Engineer: What surface does this minibinder cover on its target, the DNA mimic protein DMP19 C-terminal domain-containing protein from Flavobacterium?

Target sequence: MNIDLLKLKEKLKILSDDDFDFEVADYLLTVKFDGKPLSQIQRQVVSTNILDNEVFNGGFDQFYLNNEDEYIDDAIDGLREFGATKFLELAIKSKEIYLRDKELYTSDRNPYFDPLDDKFYELDHYGELRINYVKAHLDEIIE

Starting binder: RMSFKEYLIDRMEQKVQALDLTDEQKEKVDKAKAEVKEKFDEIENASGGGPKQMLLMRQAYLAFKDELEEIAAEQ

Predicted complex (target, then binder):
Amino acid sequence: MNIDLLKLKEKLKILSDDDFDFEVADYLLTVKFDGKPLSQIQRQVVSTNILDNEVFNGGFDQFYLNNEDEYIDDAIDGLREFGATKFLELAIKSKEIYLRDKELYTSDRNPYFDPLDDKFYELDHYGELRINYVKAHLDEIIE
Amino acid sequence: RMSFKEYLIDRMEQKVQALDLTDEQKEKVDKAKAEVKEKFDEIENASGGGPKQMLLMRQAYLAFKDELEEIAAEQ
């Protein structure tokens, strides 16, 4: 798929923060699933979007069921870069649970994730921090 | 907890509610909403969960958003 990067950057400059975040994720997922390699900063951004979507949909259990360990390390790096300290703690703890229990992984939901899900849903979401980070690095992310 | 499909539907409703539409525009929007909801169901049934499914649904939502903007601009 050919993406007009200049047109996308111009569009992004006038979007609300919520729409900005949504369209940046759409761009990065498109690049990824077109089979193009992502840079480290791009992986950090998109992996946190994947984390968000999975955890809001079905919790950390679903995140690991669908993705195993594919995105967790880049998501942790992204949360650290954004300064999302409370969510970083949750993501690190979720990886510890995944690694501890992965050989027991079945169709059954792992209940050890439930307290982390509850906190993820309770906290004010870190989306503003990601948005600010992407705006500060726009040319590196939209390339 | 909210499914990604439910999240997108809620987002669609919020975008529509932010607009002051005529009755004719509302009818066009209702048709477009029904079509994209049907598309979400098709994507959900044709694929497993995960980031690829989410991408396909995001693209269907963005196409709806573009159509909504065109409908709203007609008046």
């Amino acid at each position: 798929m050919n993406i007009d990067l200049l047109k996308l950057k111009e569009k992004l400059k006038i979007l609300s923060d919520d729409d900005f975040d949504f369209e940046v994720a759409d761009y990065l997922l498109t690049v990824k699933f077109d089979g193009k390699p992502l840079s480290q900063i791009q992986r950090q951004v998109v992996s946190t979007n994947i984390l968000d979507n999975e955890v809001f949909n079905g919790g950390f259990d679903q995140f690991y069921l669908n993705n195993e360990d594919e995105y967790i390390d880049d998501a942790i790096d992204g949360l650290r870069e954004f300064g999302a300290t409370k969510f970083l703690e949750l993501a690190i703890k979720s990886k510890e649970i995944y690694l501890r229990d992965k050989e027991l992984y079945t169709s059954d939901r792992n209940p050890y994730f439930d307290p982390l899900d509850d906190k993820f849903y309770e906290l004010d979401h870190y989306g503003e921090l990601r948005i600010n980070y992407v705006k500060a690095h726009l040319d590196e992310i939209i390339e | 907890r909210m499914s990604f499909k439910e999240y997108l539907i809620d987002r669609m409703e919020q975008k529509v509610q932010a607009l002051d539409l005529t009755d004719e525009q509302k009818e066009k929007v209702d048709k477009a909403k029904a079509e994209v909801k049907e598309k979400f169901d098709e994507i959900e049934n044709a694929s497993g969960g995960g980031p690829k499914q989410m991408l396909l649904m995001r693209q269907a939502y963005l196409a709806f958003k573009d159509e909504l903007e065109e409908i709203a601009a007609e008046q």

Analyst: A mostly helical face, acidic around target Asp19, Glu23 and Asp26, with aromatic rings at Phe22, Phe33 and Phe56 and several asparagines. The binder meets it mainly through its N-terminus and helices 1 and 3. All structures and effects here come from comparing predicted interfaces, not from measurement.

Engineer: What does G49T+M54F+L55H do?

Analyst: It is computed to be favorable and becomes the template. In the binder's loop, Thr49 hydrogen-bonds to target Asn66. On helix 3, Phe54 keeps methionine's contacts with target Asn53 and Glu54 and adds Asn57. His55 lies against target Leu29, Thr30 and Phe33 as leucine does, but also reaches Asp26 and hydrogen-bonds to Thr30, which plausibly suits this partly polar patch. The credit cannot be divided here.

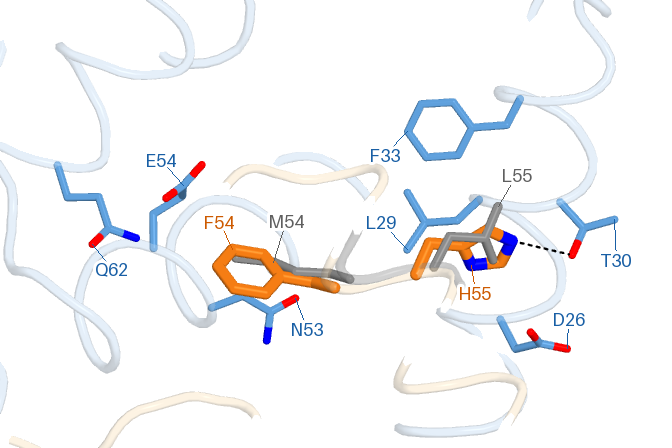
L55H and M54F near target Asp26, Thr30, Phe33 and Asn53, with old side chains gray, new ones orange and target residues blue. In every panel, a dashed line is a polar contact in that particular model; the text counts only contacts that most of the models share.

Engineer: And R1M+H55Q+Q59Y?

Analyst: The predicted effect is strongly negative. The binder has no reliable placement, so no new contacts can be read. The template's Arg1 rests on target Tyr121, His55 bonds to Thr30, and Gln59 grazes Asp26 and Thr30; any of the changes could be responsible.

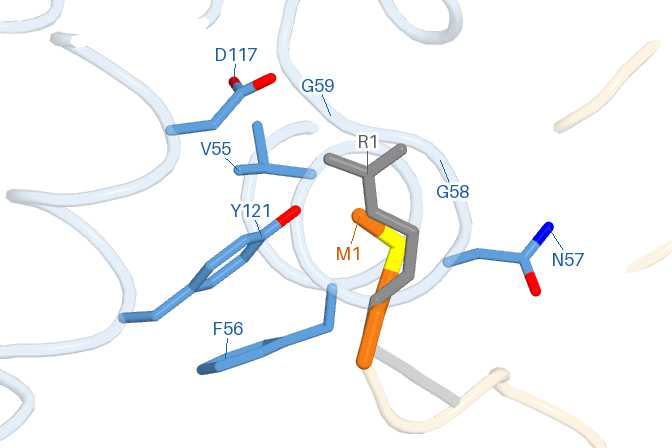
R1M beside target Phe56, Asn57 and Tyr121.

Engineer: What about R1M+K52E+K65R?

Analyst: The predicted effect is neutral, and the template stays. Binder Met1 lies on target Phe56, Asn57 and Tyr121, removing a like charge near Arg109. Binder Glu52 still touches target Phe33. Binder Arg65 forms salt bridges with target Asp19 and Glu23 but approaches the positive Lys11. Gains and losses may cancel, and R1M alone seems unlikely to explain the previous variant.

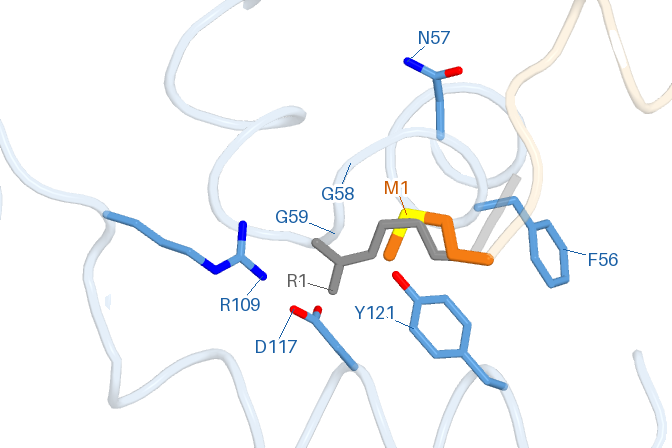
R1M among target Phe56, Asn57, Arg109 and Tyr121.

Engineer: How does R11N+L62N fare?

Analyst: It is computed to be very unfavorable. Binder position 11 gives up salt bridges with target Asp18 and Asp19 and its contact with Phe22. Position 62 trades packing on target Phe22, Glu23 and Asp26 for a hydrogen bond to Asp26. Short polar side chains probably leave the Phe22 ring poorly covered.

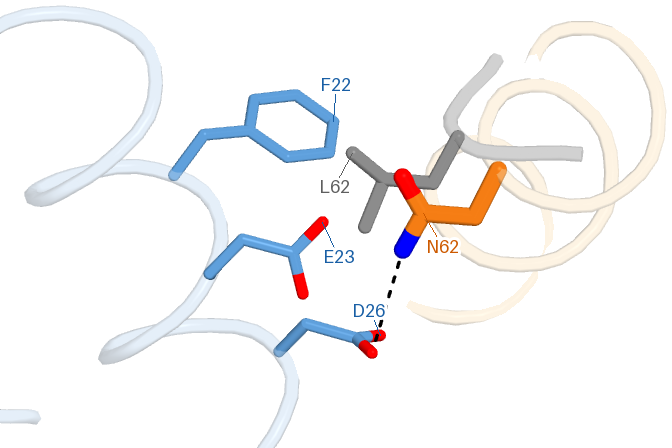
L62N next to target Phe22, Glu23 and Asp26.

Engineer: What comes of N45E, on helix 2?

Analyst: Its predicted effect is positive, so it joins the template. Neither asparagine nor glutamate holds a steady contact with the target, which leaves the gain unexplained.

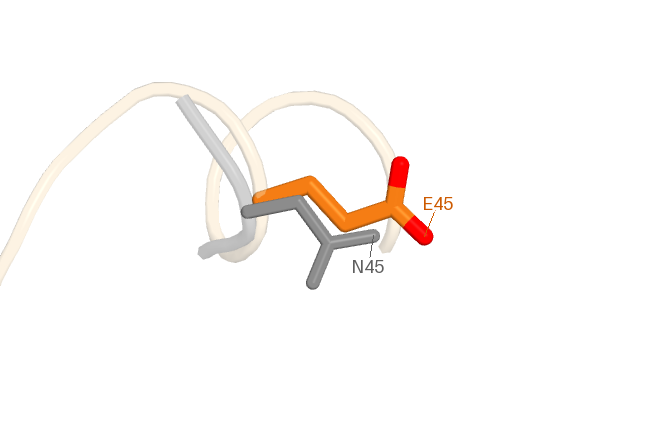
N45E, with no target residue close enough to draw.

Engineer: And K31A, on the same helix?

Analyst: That is computed to make no real difference and is not kept. Binder position 31 is off the interface either way, and new contacts from binder Arg1 to target Asn57 and Gly58 bring no net gain.

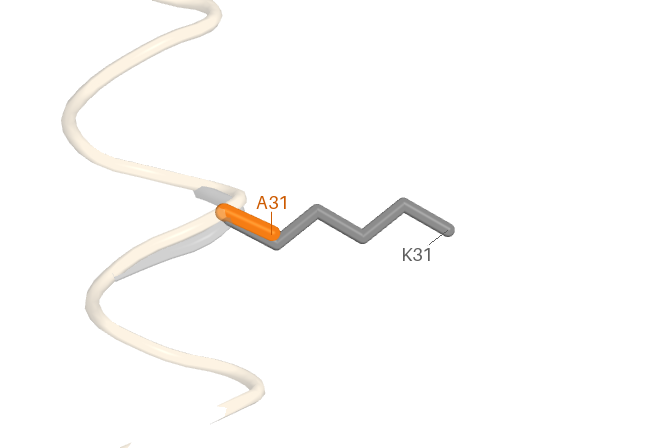
K31A, with no target residue in range.

Engineer: What happens with F4I+L8I on helix 1?

Analyst: The pair is computed to be unfavorable. Binder Phe4 has a backbone hydrogen bond to target Asn57, whereas Ile4 only brushes Phe22, Asn53 and Asn57. Binder Ile8 still meets target Phe22, but Arg1 loses its hold on the target's Gly58 and Asp117. The beta-branched replacements may unseat the N-terminal end.

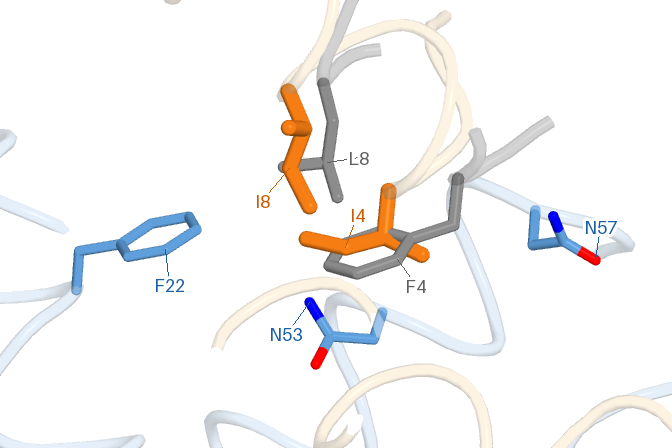
F4I and L8I facing target Phe22, Asn53 and Asn57.

Engineer: What about F54V+H55L+Q59K?

Analyst: The predicted effect is negative. Binder Val54 reaches only target Asn53, losing Glu54 and Asn57, and Leu55 no longer touches target Asp26. Binder Lys59 gains a salt bridge to target Asp26 and a hydrogen bond to Thr30, which apparently cannot make up for the lost packing.

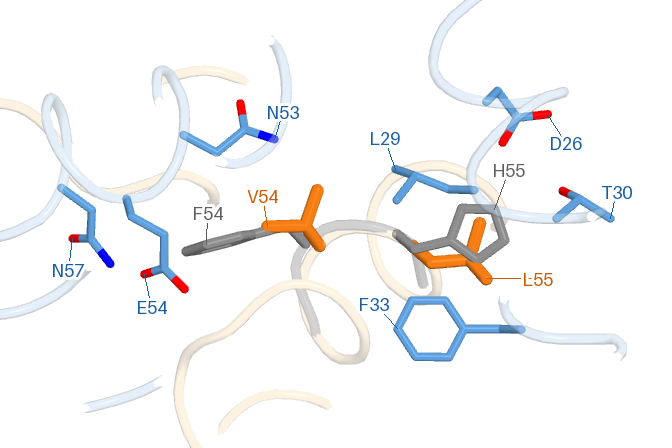
H55L and F54V near target Asp26, Thr30, Asn53 and Asn57.

Engineer: And Q59F+K65F?

Analyst: A large negative effect is predicted. Binder Phe59 only skims target Asp26, Phe65 scarcely meets the Asp19 that lysine rests on, and binder His55 loses Asp26. Nonpolar rings probably have little to offer these carboxylates.

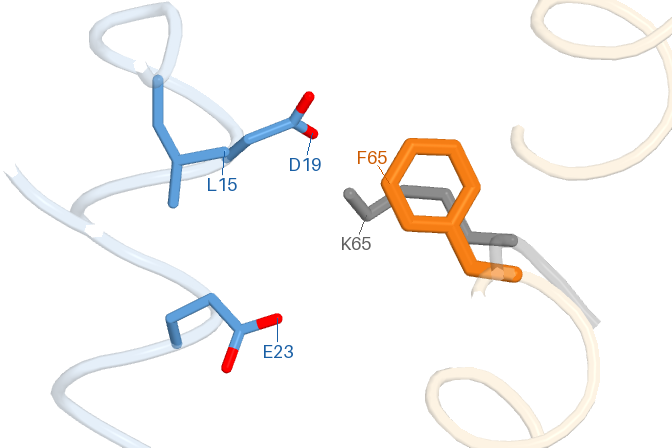
K65F near target Leu15, Asp19 and Glu23.

Engineer: What does F54L do alone?

Analyst: It is computed to be highly unfavorable. Like valine, leucine keeps target Asn53 but loses Glu54 and Asn57; binder Arg1 also loses its salt bridge to target Asp117. This isolates position 54 and suggests that hydrophobicity is insufficient: the broad, flat ring seems needed to span these residues.

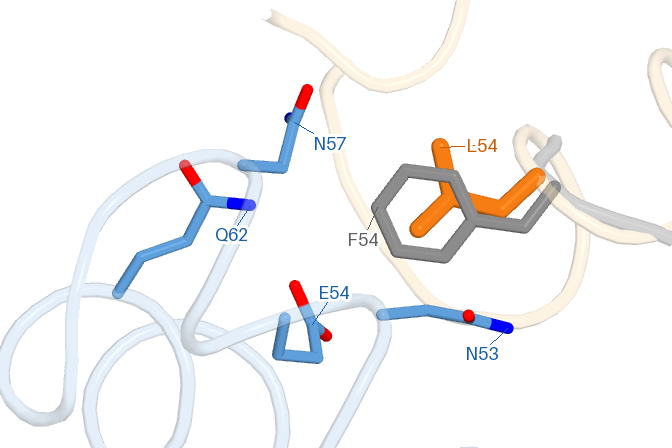
F54L against target Asn53, Glu54 and Asn57.

Engineer: How about R1S+Y7I+R58S?

Analyst: Here the predicted effect is sharply negative. Binder Ser1 loses arginine's contacts with target Gly58, Asp117 and Tyr121, and Ile7 leaves target Phe22. Binder Ser58 still touches target Phe22 and Asp26 but loses Ala25 and the hydrogen bond to Asn53. All three side chains shrink, so lost reach is a plausible shared cause.

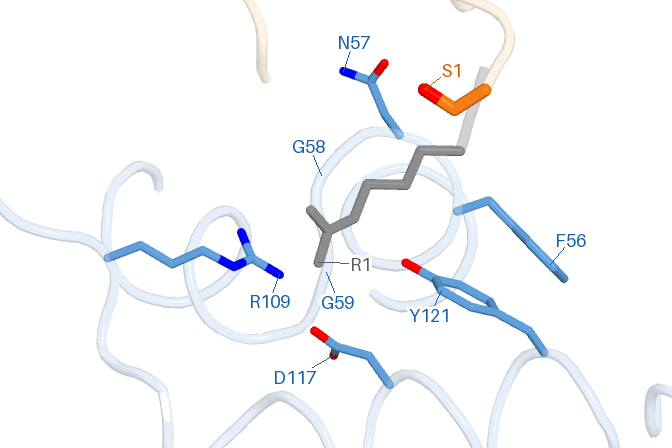
R1S near target Phe56, Asn57, Asp117 and Tyr121.

Engineer: And Y7F+L62W?

Analyst: This variant is computed to be markedly unfavorable. Binder Phe7 stays on target Phe22, minus the hydroxyl. Binder Trp62 keeps target Glu23 and exchanges Asp26 for Asp19 and Phe22, while binder Phe4 loses its backbone bond to target Asn57. The bulky indole may shift the binder, though the contacts do not settle it.

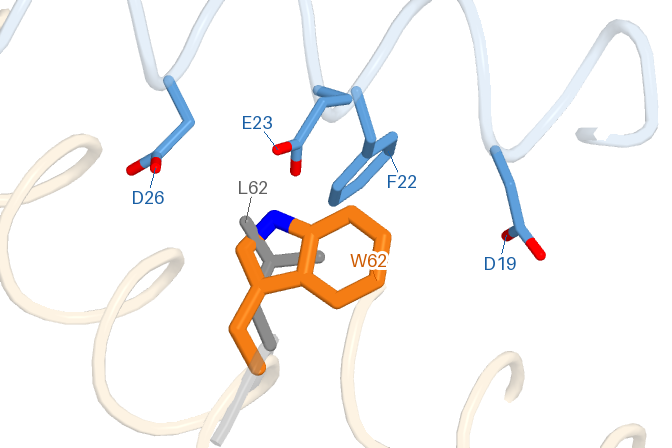
L62W beside target Asp19, Phe22, Glu23 and Asp26.

Engineer: What does M2G+R11L give?

Analyst: A positive predicted effect, making it the new template. Where Met2 only grazes the target, binder Gly2 makes backbone hydrogen bonds to target Phe56 and Asn57, perhaps helped by its flexibility. Binder Leu11 surrenders the salt bridges to target Asp18 and Asp19 but, unlike asparagine, stays on Phe22, so covering that ring may matter more than charge. Binder Tyr7 also gains target Phe56, and Gln59 bonds to target Asp26 and Thr30. Neither mutation is isolated.

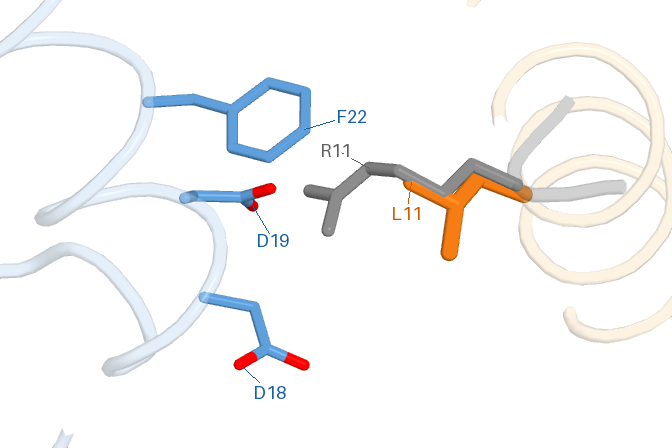
R11L by target Asp18, Asp19 and Phe22.

Engineer: What about G2P+K52P?

Analyst: The prediction is strongly negative, with no dependable bound arrangement. In the template, Gly2 bonds to target Phe56 and Asn57, and Lys52 lies on target Phe33. Proline lacks an amide hydrogen and restricts the backbone, which could disturb either site.

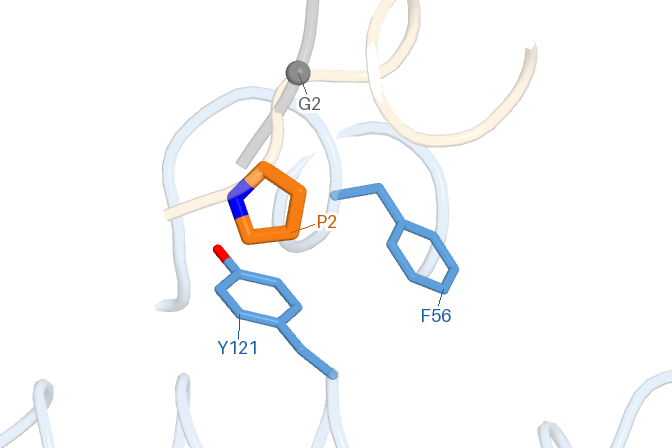
G2P near target Phe56 and Tyr121.

Engineer: And G2R+P51L+K52V?

Analyst: That is computed to be unfavorable. Binder Arg2 keeps the backbone bond to target Phe56 but drops Asn57. Binder Leu51 keeps target Ile50 and trades Asn67 for Leu29, Phe33 and Tyr71, while Val52 stays on Phe33. The added hydrophobic contact may cost the fit elsewhere: binder Tyr7 leaves target Phe56, and Thr49 and Gln59 lose their bonds to target Asn66 and Thr30.

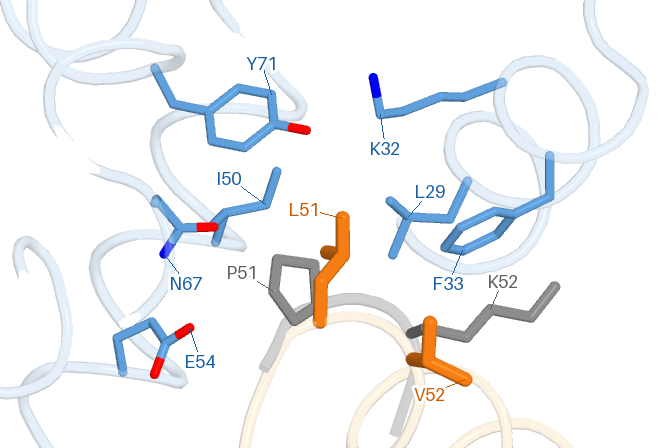
P51L and K52V among target Leu29, Phe33, Ile50 and Tyr71.

Engineer: How does S3V+K52D do?

Analyst: Its predicted effect is heavily negative. Binder Val3 gains a backbone bond to target Asn57, which serine only brushes, and Asp52 still meets target Phe33. However, binder Arg1, Gly2 and Phe4 lose target Tyr121, Phe56 and Asn53, respectively. A displaced N-terminus is a likely contributor, though aspartate near an acidic target may also cost.

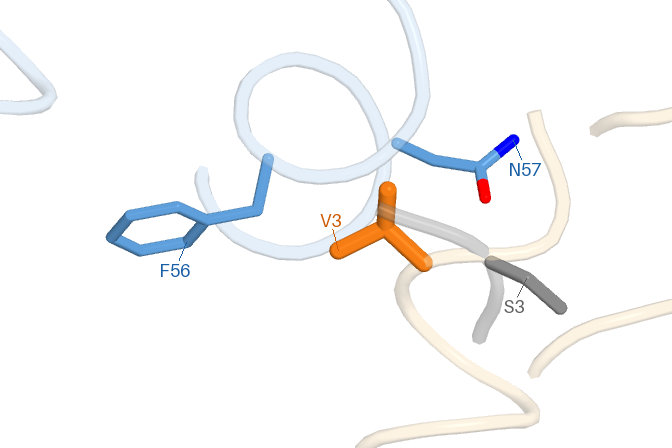
S3V next to target Phe56 and Asn57.

Engineer: What about Q14E+E69L?

Analyst: It is computed to be neutral and is left out. Neither binder position steadily touches the target, before or after. Binder Lys65 gains salt bridges to target Asp19 and Glu23, while Gln59 loses its bond to target Thr30.

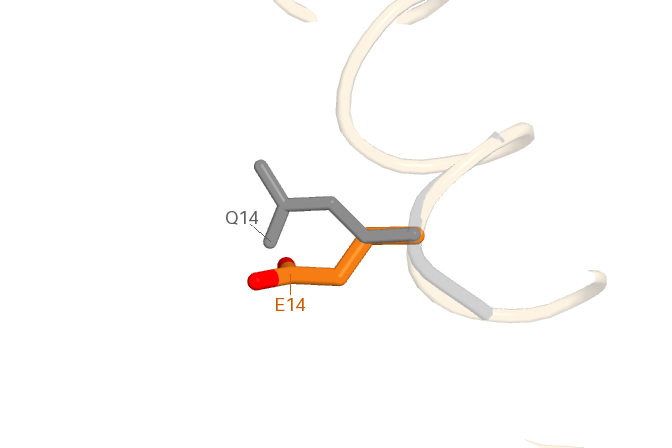
Q14E, with no target residue near enough to show.

Engineer: And V36T+F40M?

Analyst: No appreciable effect is predicted, so the template stands. Both sit on binder helix 2, without lasting target contact in either form.

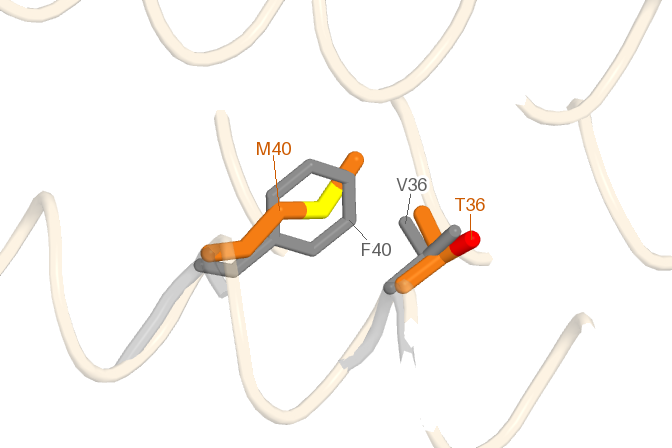
V36T and F40M, with no target residue within drawing distance.

Engineer: What does K15I do?

Analyst: The mutation is computed to be unfavorable. Binder Lys15, on helix 1, forms a salt bridge with target Asp19, while isoleucine makes no steady contact. Binder Lys65 picks up a bridge to Asp19, apparently without compensating.

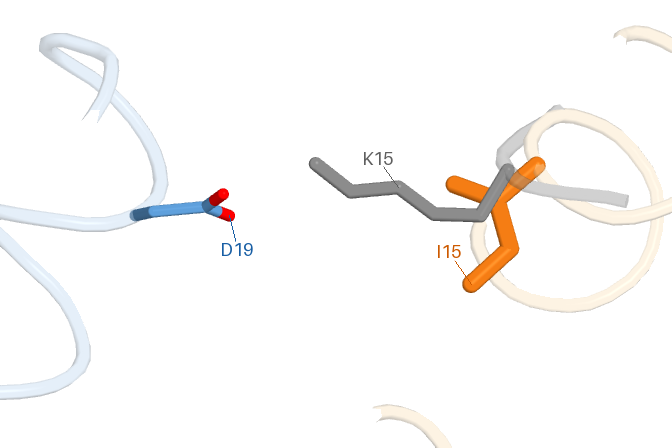
K15I beside target Asp19.

Engineer: Which design comes out best?

Analyst: The template carrying M2G+R11L+N45E+G49T+M54F+L55H. It is computed to be far more favorable than the start, with a confidently predicted interface.

Final binder: RGSFKEYLIDLMEQKVQALDLTDEQKEKVDKAKAEVKEKFDEIEEASGTGPKQFHLMRQAYLAFKDELEEIAAEQ

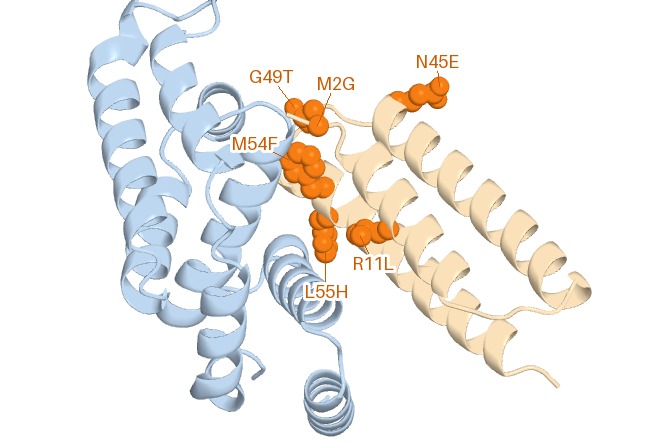
The final complex, with the target pale blue, the binder pale orange and side chains that differ from the start as orange spheres.

Engineer: So what does this target want from a binder?

Analyst: The predictions favor phenylalanine at binder position 54, spanning target Asn53, Glu54 and Asn57, and lysine at 15, paired with target Asp19. Those preferences rest on single mutations, as does the unexplained benefit of Glu45.

The rest is inferred from combined changes. Target Phe22 appears to want cover from binder Leu8, Leu11, Arg58, Tyr61 and Leu62. Binder His55 and Gln59 offer polar groups to target Asp26 and Thr30, and Thr49 to target Asn66. A flexible binder Gly2 bonds through its backbone to target Phe56 and Asn57, with Phe4 and Tyr7 packing nearby.

The predictions argue against leucine or valine at binder position 54 and isoleucine at 15. More tentatively, they disfavor short polar residues over target Phe22, bulky aromatics at binder positions 59, 62 and 65, and changes that loosen the N-terminal backbone bonds.